Researcher: The target is a flagellar biosynthesis/type III secretory pathway chaperone from Eubacteriales: MNPELKLVIFEEKKLLQDLLELLEKQYEAVVNKELMTLEKLTETIENAGKNLAAIEIKRRSLVKEEKFSEIIASSEDDHVKEVYEEIKSLLHNLELQKNTNDTIIKQNLFFTNKMINVIKPSKSAGTYNSYGKTR

The starting binder is a nanobody: QVQLVESGGGLVQAGGSLRLSCAASGFIMLISLLAWFRRAPGKEREFVAYIYWAAGVTEYTDSVKGRFTISRDHAKNTVSLQMNSLRPEDTAVYYCAKDPPLDDGEYDYWGQGTRVTVSA

Computed backbone of the complex, before any changes:
């Protein structure tokens, strides 16, 4: 197996692990309503996506017209095969975490809207200083 | 669950334009490559164009270069195919597909397709 392709596979695993950790932090930040942390995480997650795209482009250039799964299957390096299986597990876990985060974000917004309706100050819709919306 | 929904197909005269759209949901767009394929009557499905969602890097089959443009809209979670200078040989059902990381062009999800007919 091409040694450069081995390095790319290990780097891709690391980047996917880092992304999963970022999504786990996003979950916690949503639950704890940490808006500044969420804003910072959004930028970091976007950059992680760009780095993953770059490593994917490099991997495809090294594999060319061959099938990556066949290259792994024919490798005599058991560590590379183990890393490939770990990557597939990471991709599955990323999908699960992304779906979990989408659900909790949706629920959080729904809860916030209900709280606004409950805490309205009076029956009249005056010009009170609430949420900075009225002028 | 993964959903890819194409729209924008129709009947158009040669030299005309169409814009196809693919609405995507149920997967991590950030780590995905999205593509357009087409199947002309009696032929195999063939690659048209792809885009890496995060990086915006694109590729086109030779026969559509300069005429077709693939693009993405982060706010709408959509991928579009602007088709200009259409020719009768562009007549096909156009499919949106996605490819996860480490999957060498083995697209795991496909839309239902949208029909494009280009009359002479």
């Amino acid at each position: 197996m091409n040694p450069e392709l081995k390095l790319v596979i290990f780097e891709e695993k690391k980047l996917l692990q880092d992304l999963l950790e970022l999504l786990e932090k996003q979950y916690e930040a949503v639950v704890n309503k940490e808006l500044m942390t969420l804003e910072k995480l959004t930028e970091t997650i976007e950059n992680a996506g760009k780095n993953l795209a770059a490593i994917e482009i490099k991997r495809r250039s090294l594999v060319k017209e061959e099938k990556f799964s066949e290259i792994i299957a024919s490798s005599e390096d058991d560590h590379v095969k183990e890393v490939y299986e770990e990557i597939k597990s990471l991709l599955h876990n990323l999908e699960l975490q992304k779906n979990t985060n989408d659900t909790i974000i949706k629920q959080n917004l729904f809860f916030t809207n209900k709280m606004i309706n409950v805490i309205k100050p009076s029956k009249s819709a005056g010009t009170y200083n609430s949420y900075g919306k009225t002028r | 669950q993964v959903q890819l929904v194409e729209s924008g197909g129709g009947l158009v005269q040669a030299g005309g334009s169409l814009r196809l759209s693919c609405a995507a949901s149920g997967f991590i767009m950030l780590i995905s490559l999205l593509a357009w394929f087409r199947r002309a009557p009696g032929k195999e499905r063939e690659f048209v164009a792809y885009i890496y969602w995060a990086a915006g890097v694109t590729e086109y089959t030779d026969s559509v270069k300069g005429r077709f443009t693939i693009s993405r809209d982060h706010a709408k979670n959509t991928v579009s195919l602007q088709m200009n200078s259409l020719r009768p040989e562009d007549t096909a059902v156009y499919y949106c597909a996605k490819d996860p990381p480490l999957d060498d062009g083995e697209y795991d999800y496909w839309g239902q397709g949208t029909r494009v007919t280009v009359s002479a």

Numbering each chain sequentially, how does the binder sit?

Modeller: It lies against the target's helices. CDR1 covers target Leu19, Ile45 and Lys98, CDR2 meets target Ile57, and CDR3 reaches target Phe68 and Ile87, with salt bridges to target Arg59, Arg60 and Lys67. However plausible, all structures and binding effects here are computed, not measured.

Researcher: Binder Ile31 grazes target Leu52; Tyr52 touches target Ile57 and hydrogen-bonds to target Arg60. Weaker or stronger with p.Ile31Leu/p.Tyr52Arg?

Modeller: Weaker, as predicted against the start. The pose shifts and Leu31 meets target Leu52. Arg52 pairs with target Glu56 but approaches target Arg60, so repulsion may contribute.

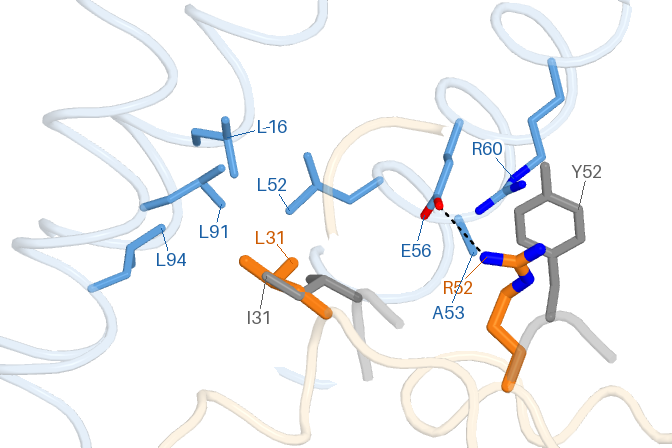
The p.Ile31Leu/p.Tyr52Arg sites, with old side chains gray, new ones orange and target residues, including Leu52, Glu56 and Arg60, blue. Throughout, dashed lines are the polar contacts of just the one model drawn; some don't hold up in repeat predictions, and the text doesn't count them.

Researcher: Binder Phe27 brushes target Glu95 and Lys98; Leu102 nestles against target Phe68 and Ile87. A verdict on p.Phe27Arg/p.Leu102Lys?

Modeller: Decline, and a large predicted one. No reliable pose emerges. Both edits put charge in place of hydrophobic groups, and either could be responsible.

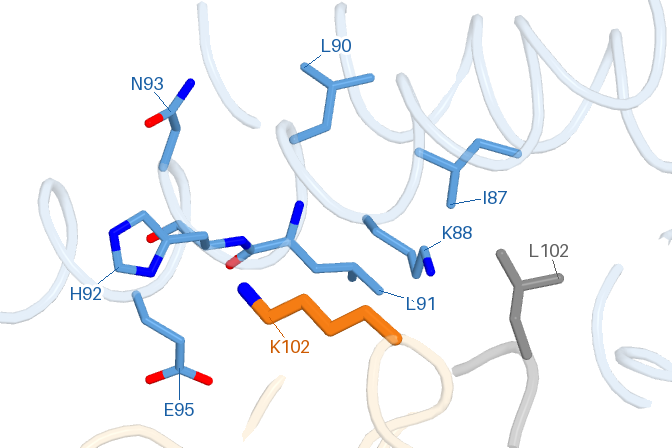
The p.Leu102Lys edit laid onto the earlier pose, near target Ile87 and Leu91.

Researcher: Binder Ile28 touches target Lys98, and Val57 target Ile57. Does p.Ile28Val/p.Val57Lys strengthen binding?

Modeller: No, predicted binding weakens. Both positions keep their partners and Val28 adds target Glu95, so the contacts don't explain it.

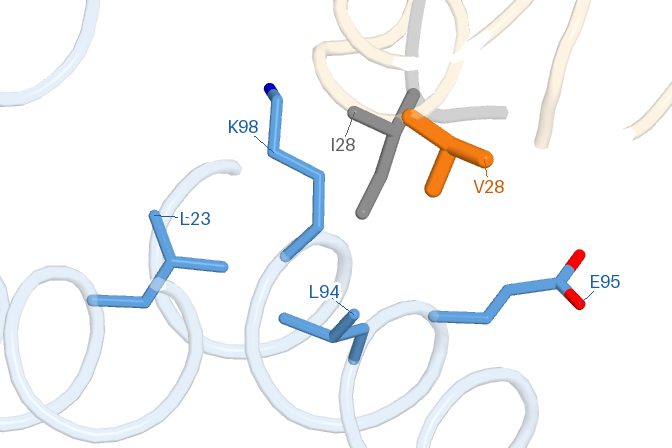
The p.Ile28Val edit beside target Glu95 and Lys98.

Researcher: Binder Leu33 skims target Arg60; Glu106 pairs with target Lys67. Which bin for p.Leu33Gln/p.Glu106Asp: stronger, weaker or no change?

Modeller: Stronger in prediction, so this becomes the current lead. Gln33 lightly contacts target Glu56, and Asp106 keeps the salt bridge. Glutamine may suit these charged surroundings, or the shorter acid may fit better; neither edit is isolated.

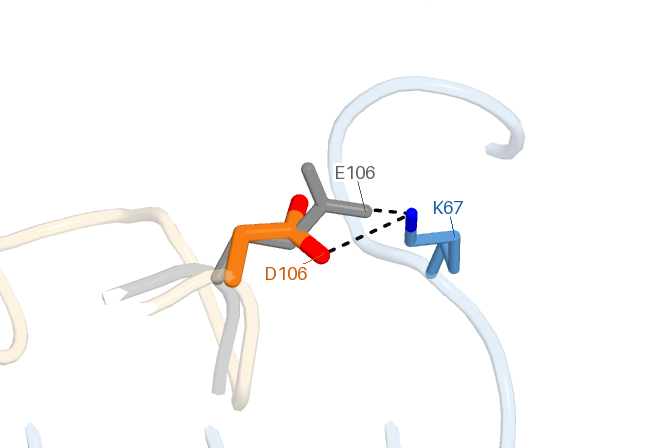
The p.Glu106Asp edit beside target Lys67.

Researcher: Binder Ala55 just reaches target Ala53. Does p.Ala55Ile make a weaker binder?

Modeller: No, predicted binding is about unchanged. Ile55 rests on target Lys50 and Ala53, but binder Leu30 loses target Leu19. The added contact seems worth little.

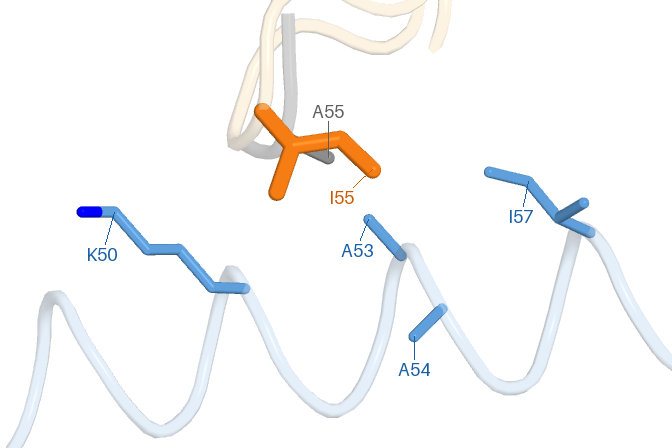
The p.Ala55Ile edit beside target Lys50 and Ala53.

Researcher: Binder Gly26 grazes target Glu95; Asp104 forms a salt bridge with target Arg59. How does affinity change with p.Gly26Leu/p.Asp104Arg?

Modeller: Predicted affinity falls sharply. The pose shifts, Leu26 brushes target Asn99, and Arg104 approaches target Arg60. Repulsion at this basic patch is plausible, though losing glycine's flexibility could also matter.

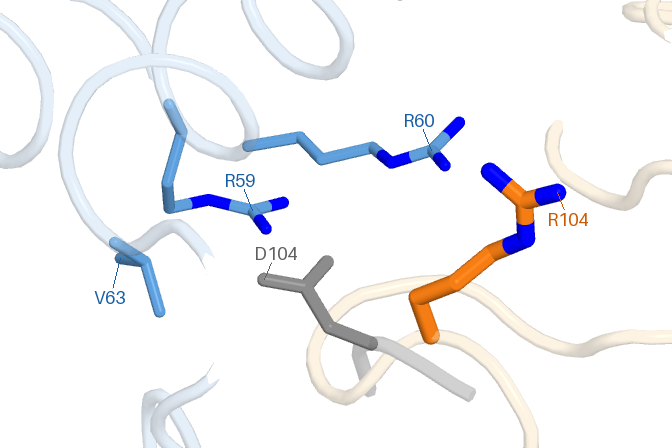
The p.Asp104Arg edit near target Arg59 and Arg60.

Researcher: Binder Ile28 lies against target Glu95 and Lys98, its backbone hydrogen-bonded to the former. Weaker or stronger with p.Ile28Leu?

Modeller: Stronger, the prediction says, and the edit joins the current lead. Leu28 keeps the hydrogen bond and target Lys98, while binder Asp104 loses its salt bridge. The contacts don't explain the gain; leucine's branching may simply fit better.

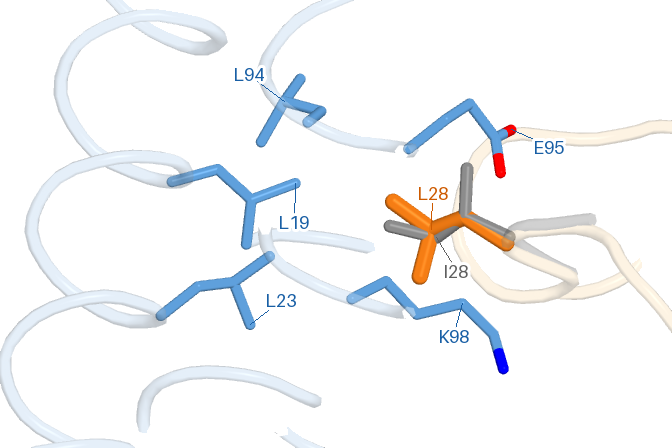
The p.Ile28Leu edit among target Leu94, Glu95 and Lys98.

Researcher: Binder Ala55 skims target Ala53; Asp104 now hydrogen-bonds to target Phe68 and Ser69. A verdict on p.Ala55Ile/p.Asp104Pro?

Modeller: Neutral, by prediction. In a shifted pose, Ile55 meets target Lys50 and Ala53, and Pro104 target Arg60. CDR3's backbone bonding moves from target Glu56 to target Arg59, so gains and losses may cancel.

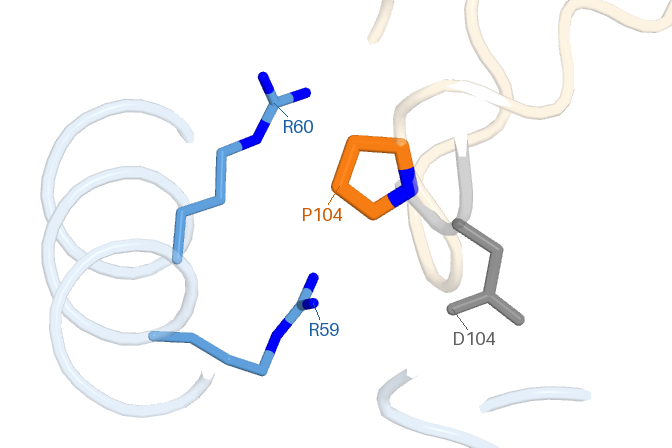
The p.Asp104Pro edit near target Arg59 and Arg60, with the old binder laid onto the new pose.

Researcher: Binder Phe27 has only glancing contact with target Glu95 and Lys98. Does p.Phe27Asp bind more strongly than the current lead?

Modeller: No, predicted binding weakens greatly, with no dependable pose. The ring may support CDR1's shape, a role that target contacts would miss.

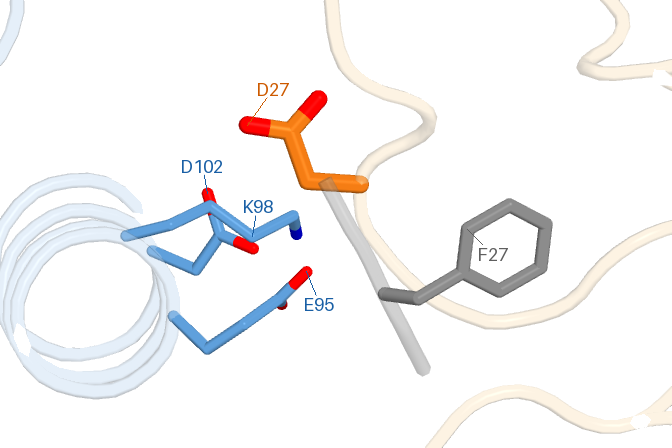
The p.Phe27Asp edit laid onto the earlier pose, near target Glu95 and Lys98.

Researcher: Binder Ile31 skirts target Leu19, Leu52, Leu91 and Leu94; Asp104 bonds to target Phe68 and Ser69. Which bin for p.Ile31Leu/p.Asp104Pro?

Modeller: A much weaker predicted binder. The pose shifts, with Leu31 against target Leu19 and Leu52, and Pro104 against target Arg60. Proline's earlier tolerance casts suspicion on Leu31 or the combination.

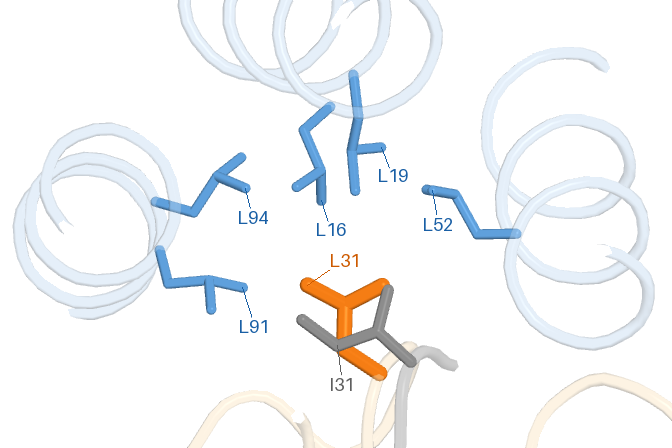
The p.Ile31Leu edit beside target Leu19 and Leu52.

Researcher: Binder Ile31 and Ala55 lightly touch those target leucines and target Ala53, respectively. Is the p.Ile31Leu/p.Ala55Ile mutant weaker?

Modeller: Yes, weaker as modelled. Leu31 presses on target Leu16, Leu19 and Leu52, and Ile55 on target Ala53. Binder Leu102 loses its backbone bond to target Glu56, suggesting the new packing disturbs the fit elsewhere.

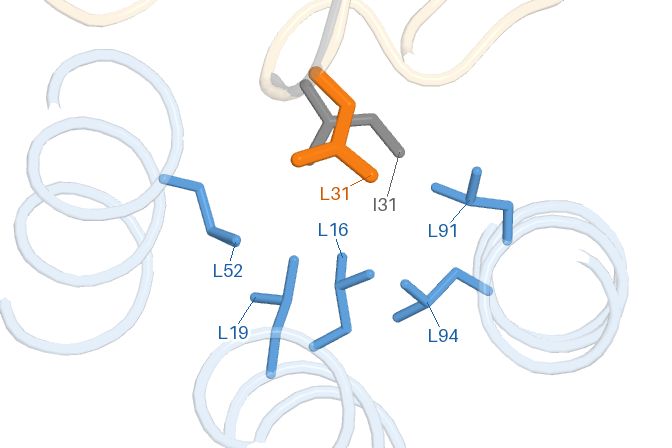
The p.Ile31Leu edit among target Leu16, Leu19 and Leu52.

Researcher: What happens to affinity with p.Ile31Leu alone, replacing that light touch on the target's leucines?

Modeller: Predicted affinity falls. Leu31 again meets the same three leucines, but binder Leu30 loses target Ile45 and the bond to target Glu56 goes. This isolates the edit: its shape may improve local packing at the wider interface's expense.

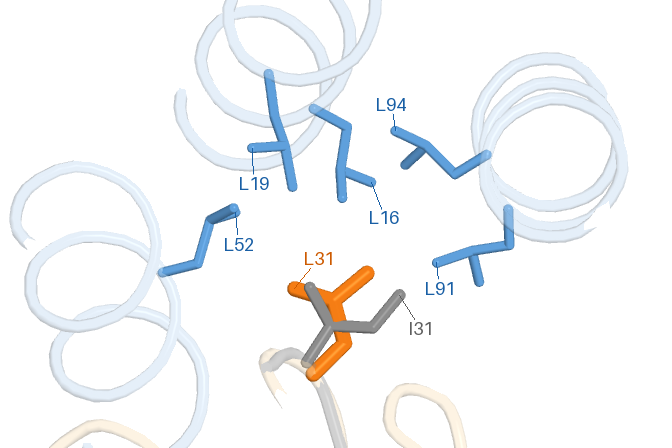
The p.Ile31Leu edit with target Leu16, Leu19, Leu52, Leu91 and Leu94.

Researcher: Binder Leu30 covers target Leu19, Ile45 and Gly49; binder Ala54 also touches that glycine. Weaker or stronger with p.Leu30Phe/p.Ala54Tyr?

Modeller: Far weaker in prediction. Phe30 trades target Gly49 for target Lys98, and Tyr54 spreads over target Glu46, Gly49 and Lys50. Hydrogen bonds to target Glu95 and Arg60 are lost, so one or both rings may be too bulky.

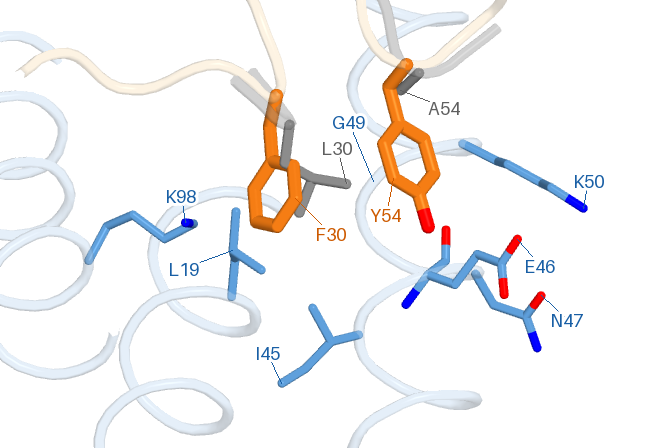
The p.Leu30Phe/p.Ala54Tyr edits near target Leu19, Ile45, Glu46 and Gly49.

Researcher: Binder Met29 has no lasting target contact; Ala55 grazes target Ala53. A verdict on p.Met29Ile/p.Ala55Ile?

Modeller: Neutral, as computed. Ile29 also lacks a steady partner, while Ile55 meets target Lys50 and Ala53. Both positions appear peripheral.

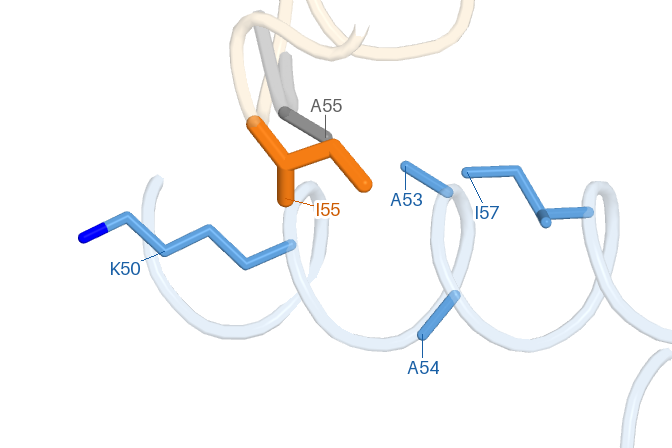
The p.Ala55Ile edit near target Lys50, Ala53 and Ile57.

Researcher: Binder Leu102 sits among target Glu12, Phe68, Tyr84 and Ile87; Asp104 bonds to target Phe68 and Ser69. Does p.Leu102Met/p.Asp104Gly strengthen binding?

Modeller: No, predicted binding roughly matches the current lead. Met102 keeps those neighbours and adds target Arg59, while Gly104 has no stable contact. Methionine may compensate, or the aspartate may be dispensable.

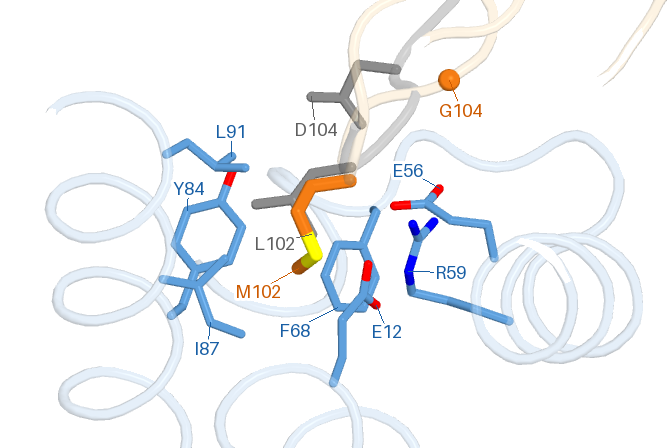
The p.Leu102Met/p.Asp104Gly edits near target Arg59, Phe68, Tyr84 and Ile87.

Researcher: Binder Ala55 still only brushes target Ala53. Which bin for p.Ala55Ile on the current lead?

Modeller: No appreciable predicted change. Ile55 contacts target Lys50 and Ala53 with nothing lost elsewhere, suggesting that covering this surface earns little.

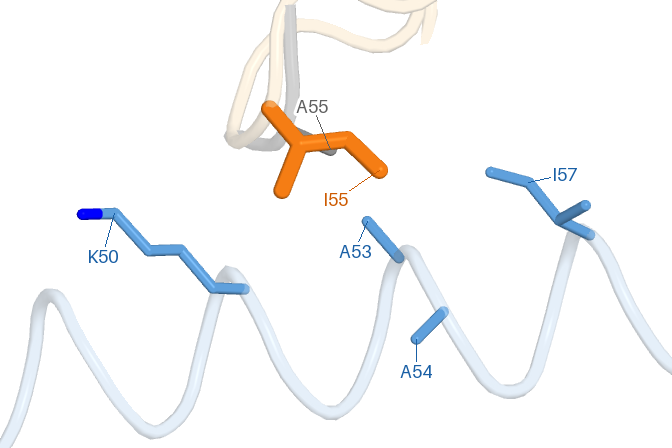
The p.Ala55Ile edit with target Lys50 and Ala53.

Researcher: Binder Phe27 skims target Glu95 and Lys98. Does p.Phe27Lys make a weaker binder?

Modeller: Yes, far weaker in prediction, and the pose is uncertain. With either charge faring badly, losing the hydrophobic ring is the likelier cause.

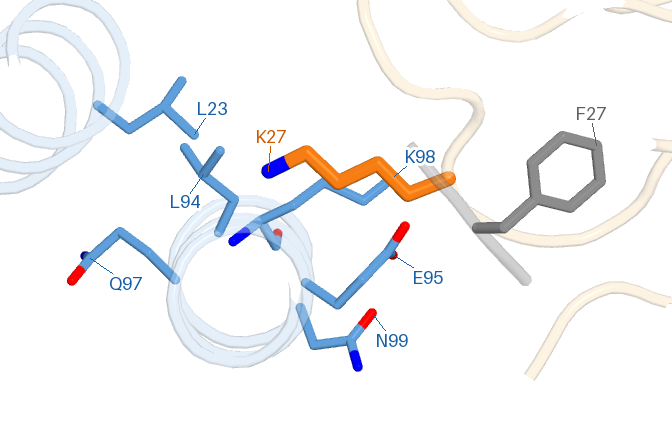
The p.Phe27Lys edit laid onto the earlier pose, near target Glu95 and Lys98.

Researcher: Binder Pro100 has no steady target partner; Asp104 hydrogen-bonds to target Phe68 and Ser69. How does affinity respond to p.Pro100Asp/p.Asp104Pro?

Modeller: Predicted affinity rises, making this the current lead. Asp100 has no steady partner either, and Pro104 rests on target Arg60. The backbones of binder Pro101 and Leu102 bond to target Arg59, while binder Gln33 takes over bonding to target Glu56. Other Pro104 mutants gain similar contacts without improving, so the benefit may lie in how Asp100, alone or with Pro104, shapes the loop.

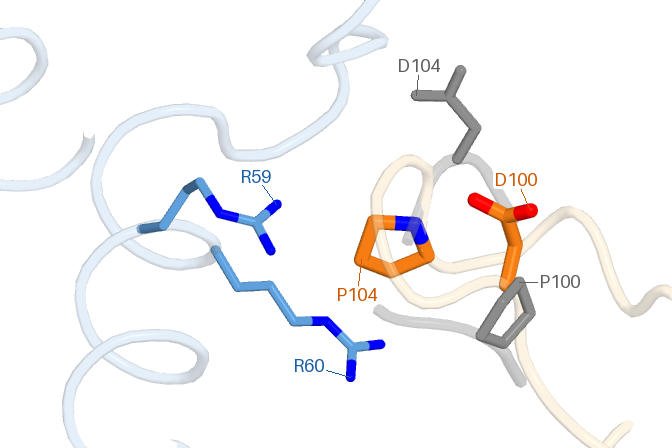
The p.Pro100Asp/p.Asp104Pro edits near target Arg59 and Arg60, with the old binder laid onto the new pose.

Researcher: Which design is best overall?

Modeller: The one carrying p.Ile28Leu/p.Leu33Gln/p.Pro100Asp/p.Asp104Pro/p.Glu106Asp, predicted to bind far better than the start, with a confidently modelled interface: QVQLVESGGGLVQAGGSLRLSCAASGFLMLISQLAWFRRAPGKEREFVAYIYWAAGVTEYTDSVKGRFTISRDHAKNTVSLQMNSLRPEDTAVYYCAKDDPLDPGDYDYWGQGTRVTVSA

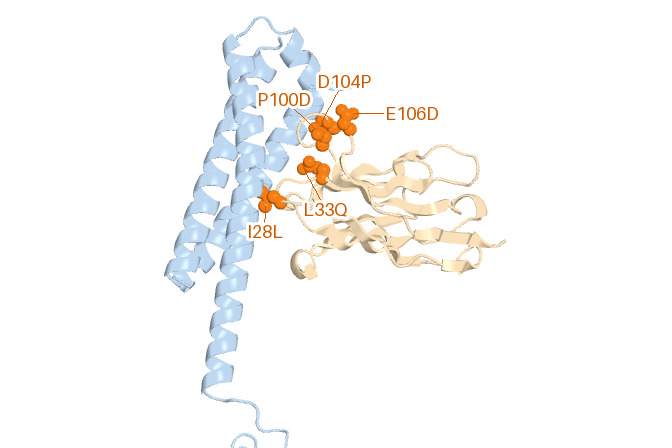
The final complex, with the target pale blue, the binder pale orange and side chains differing from the start as orange spheres.

Researcher: What does this target want from a binder?

Modeller: The predictions favor hydrophobic side chains of the appropriate shape: binder Leu28 against target Lys98, Leu30 against target Leu19 and Ile45, and Leu102, or perhaps methionine, against target Phe68, Tyr84 and Ile87. Small binder Ala54 sits over target Gly49, and Val57 on target Ile57.

Around these, they favor partners for the target's polar groups. Binder Tyr50 and Tyr52 hydrogen-bond to target Arg60, Gln33 to target Glu56, Asp103 to target Ser69, and the CDR3 backbone to target Arg59, while binder Asp106 pairs with target Lys67.

Within the binder, they favor combining Asp100 with Pro104 and keeping Phe27 and Ile31 despite their sparse contacts; isoleucine at 55 adds nothing evident. They argue against charge at 27 and leucine at 31 and, less certainly because those edits come in pairs, against positive charge at 52, 57, 102 or 104 and large rings at 30 and 54.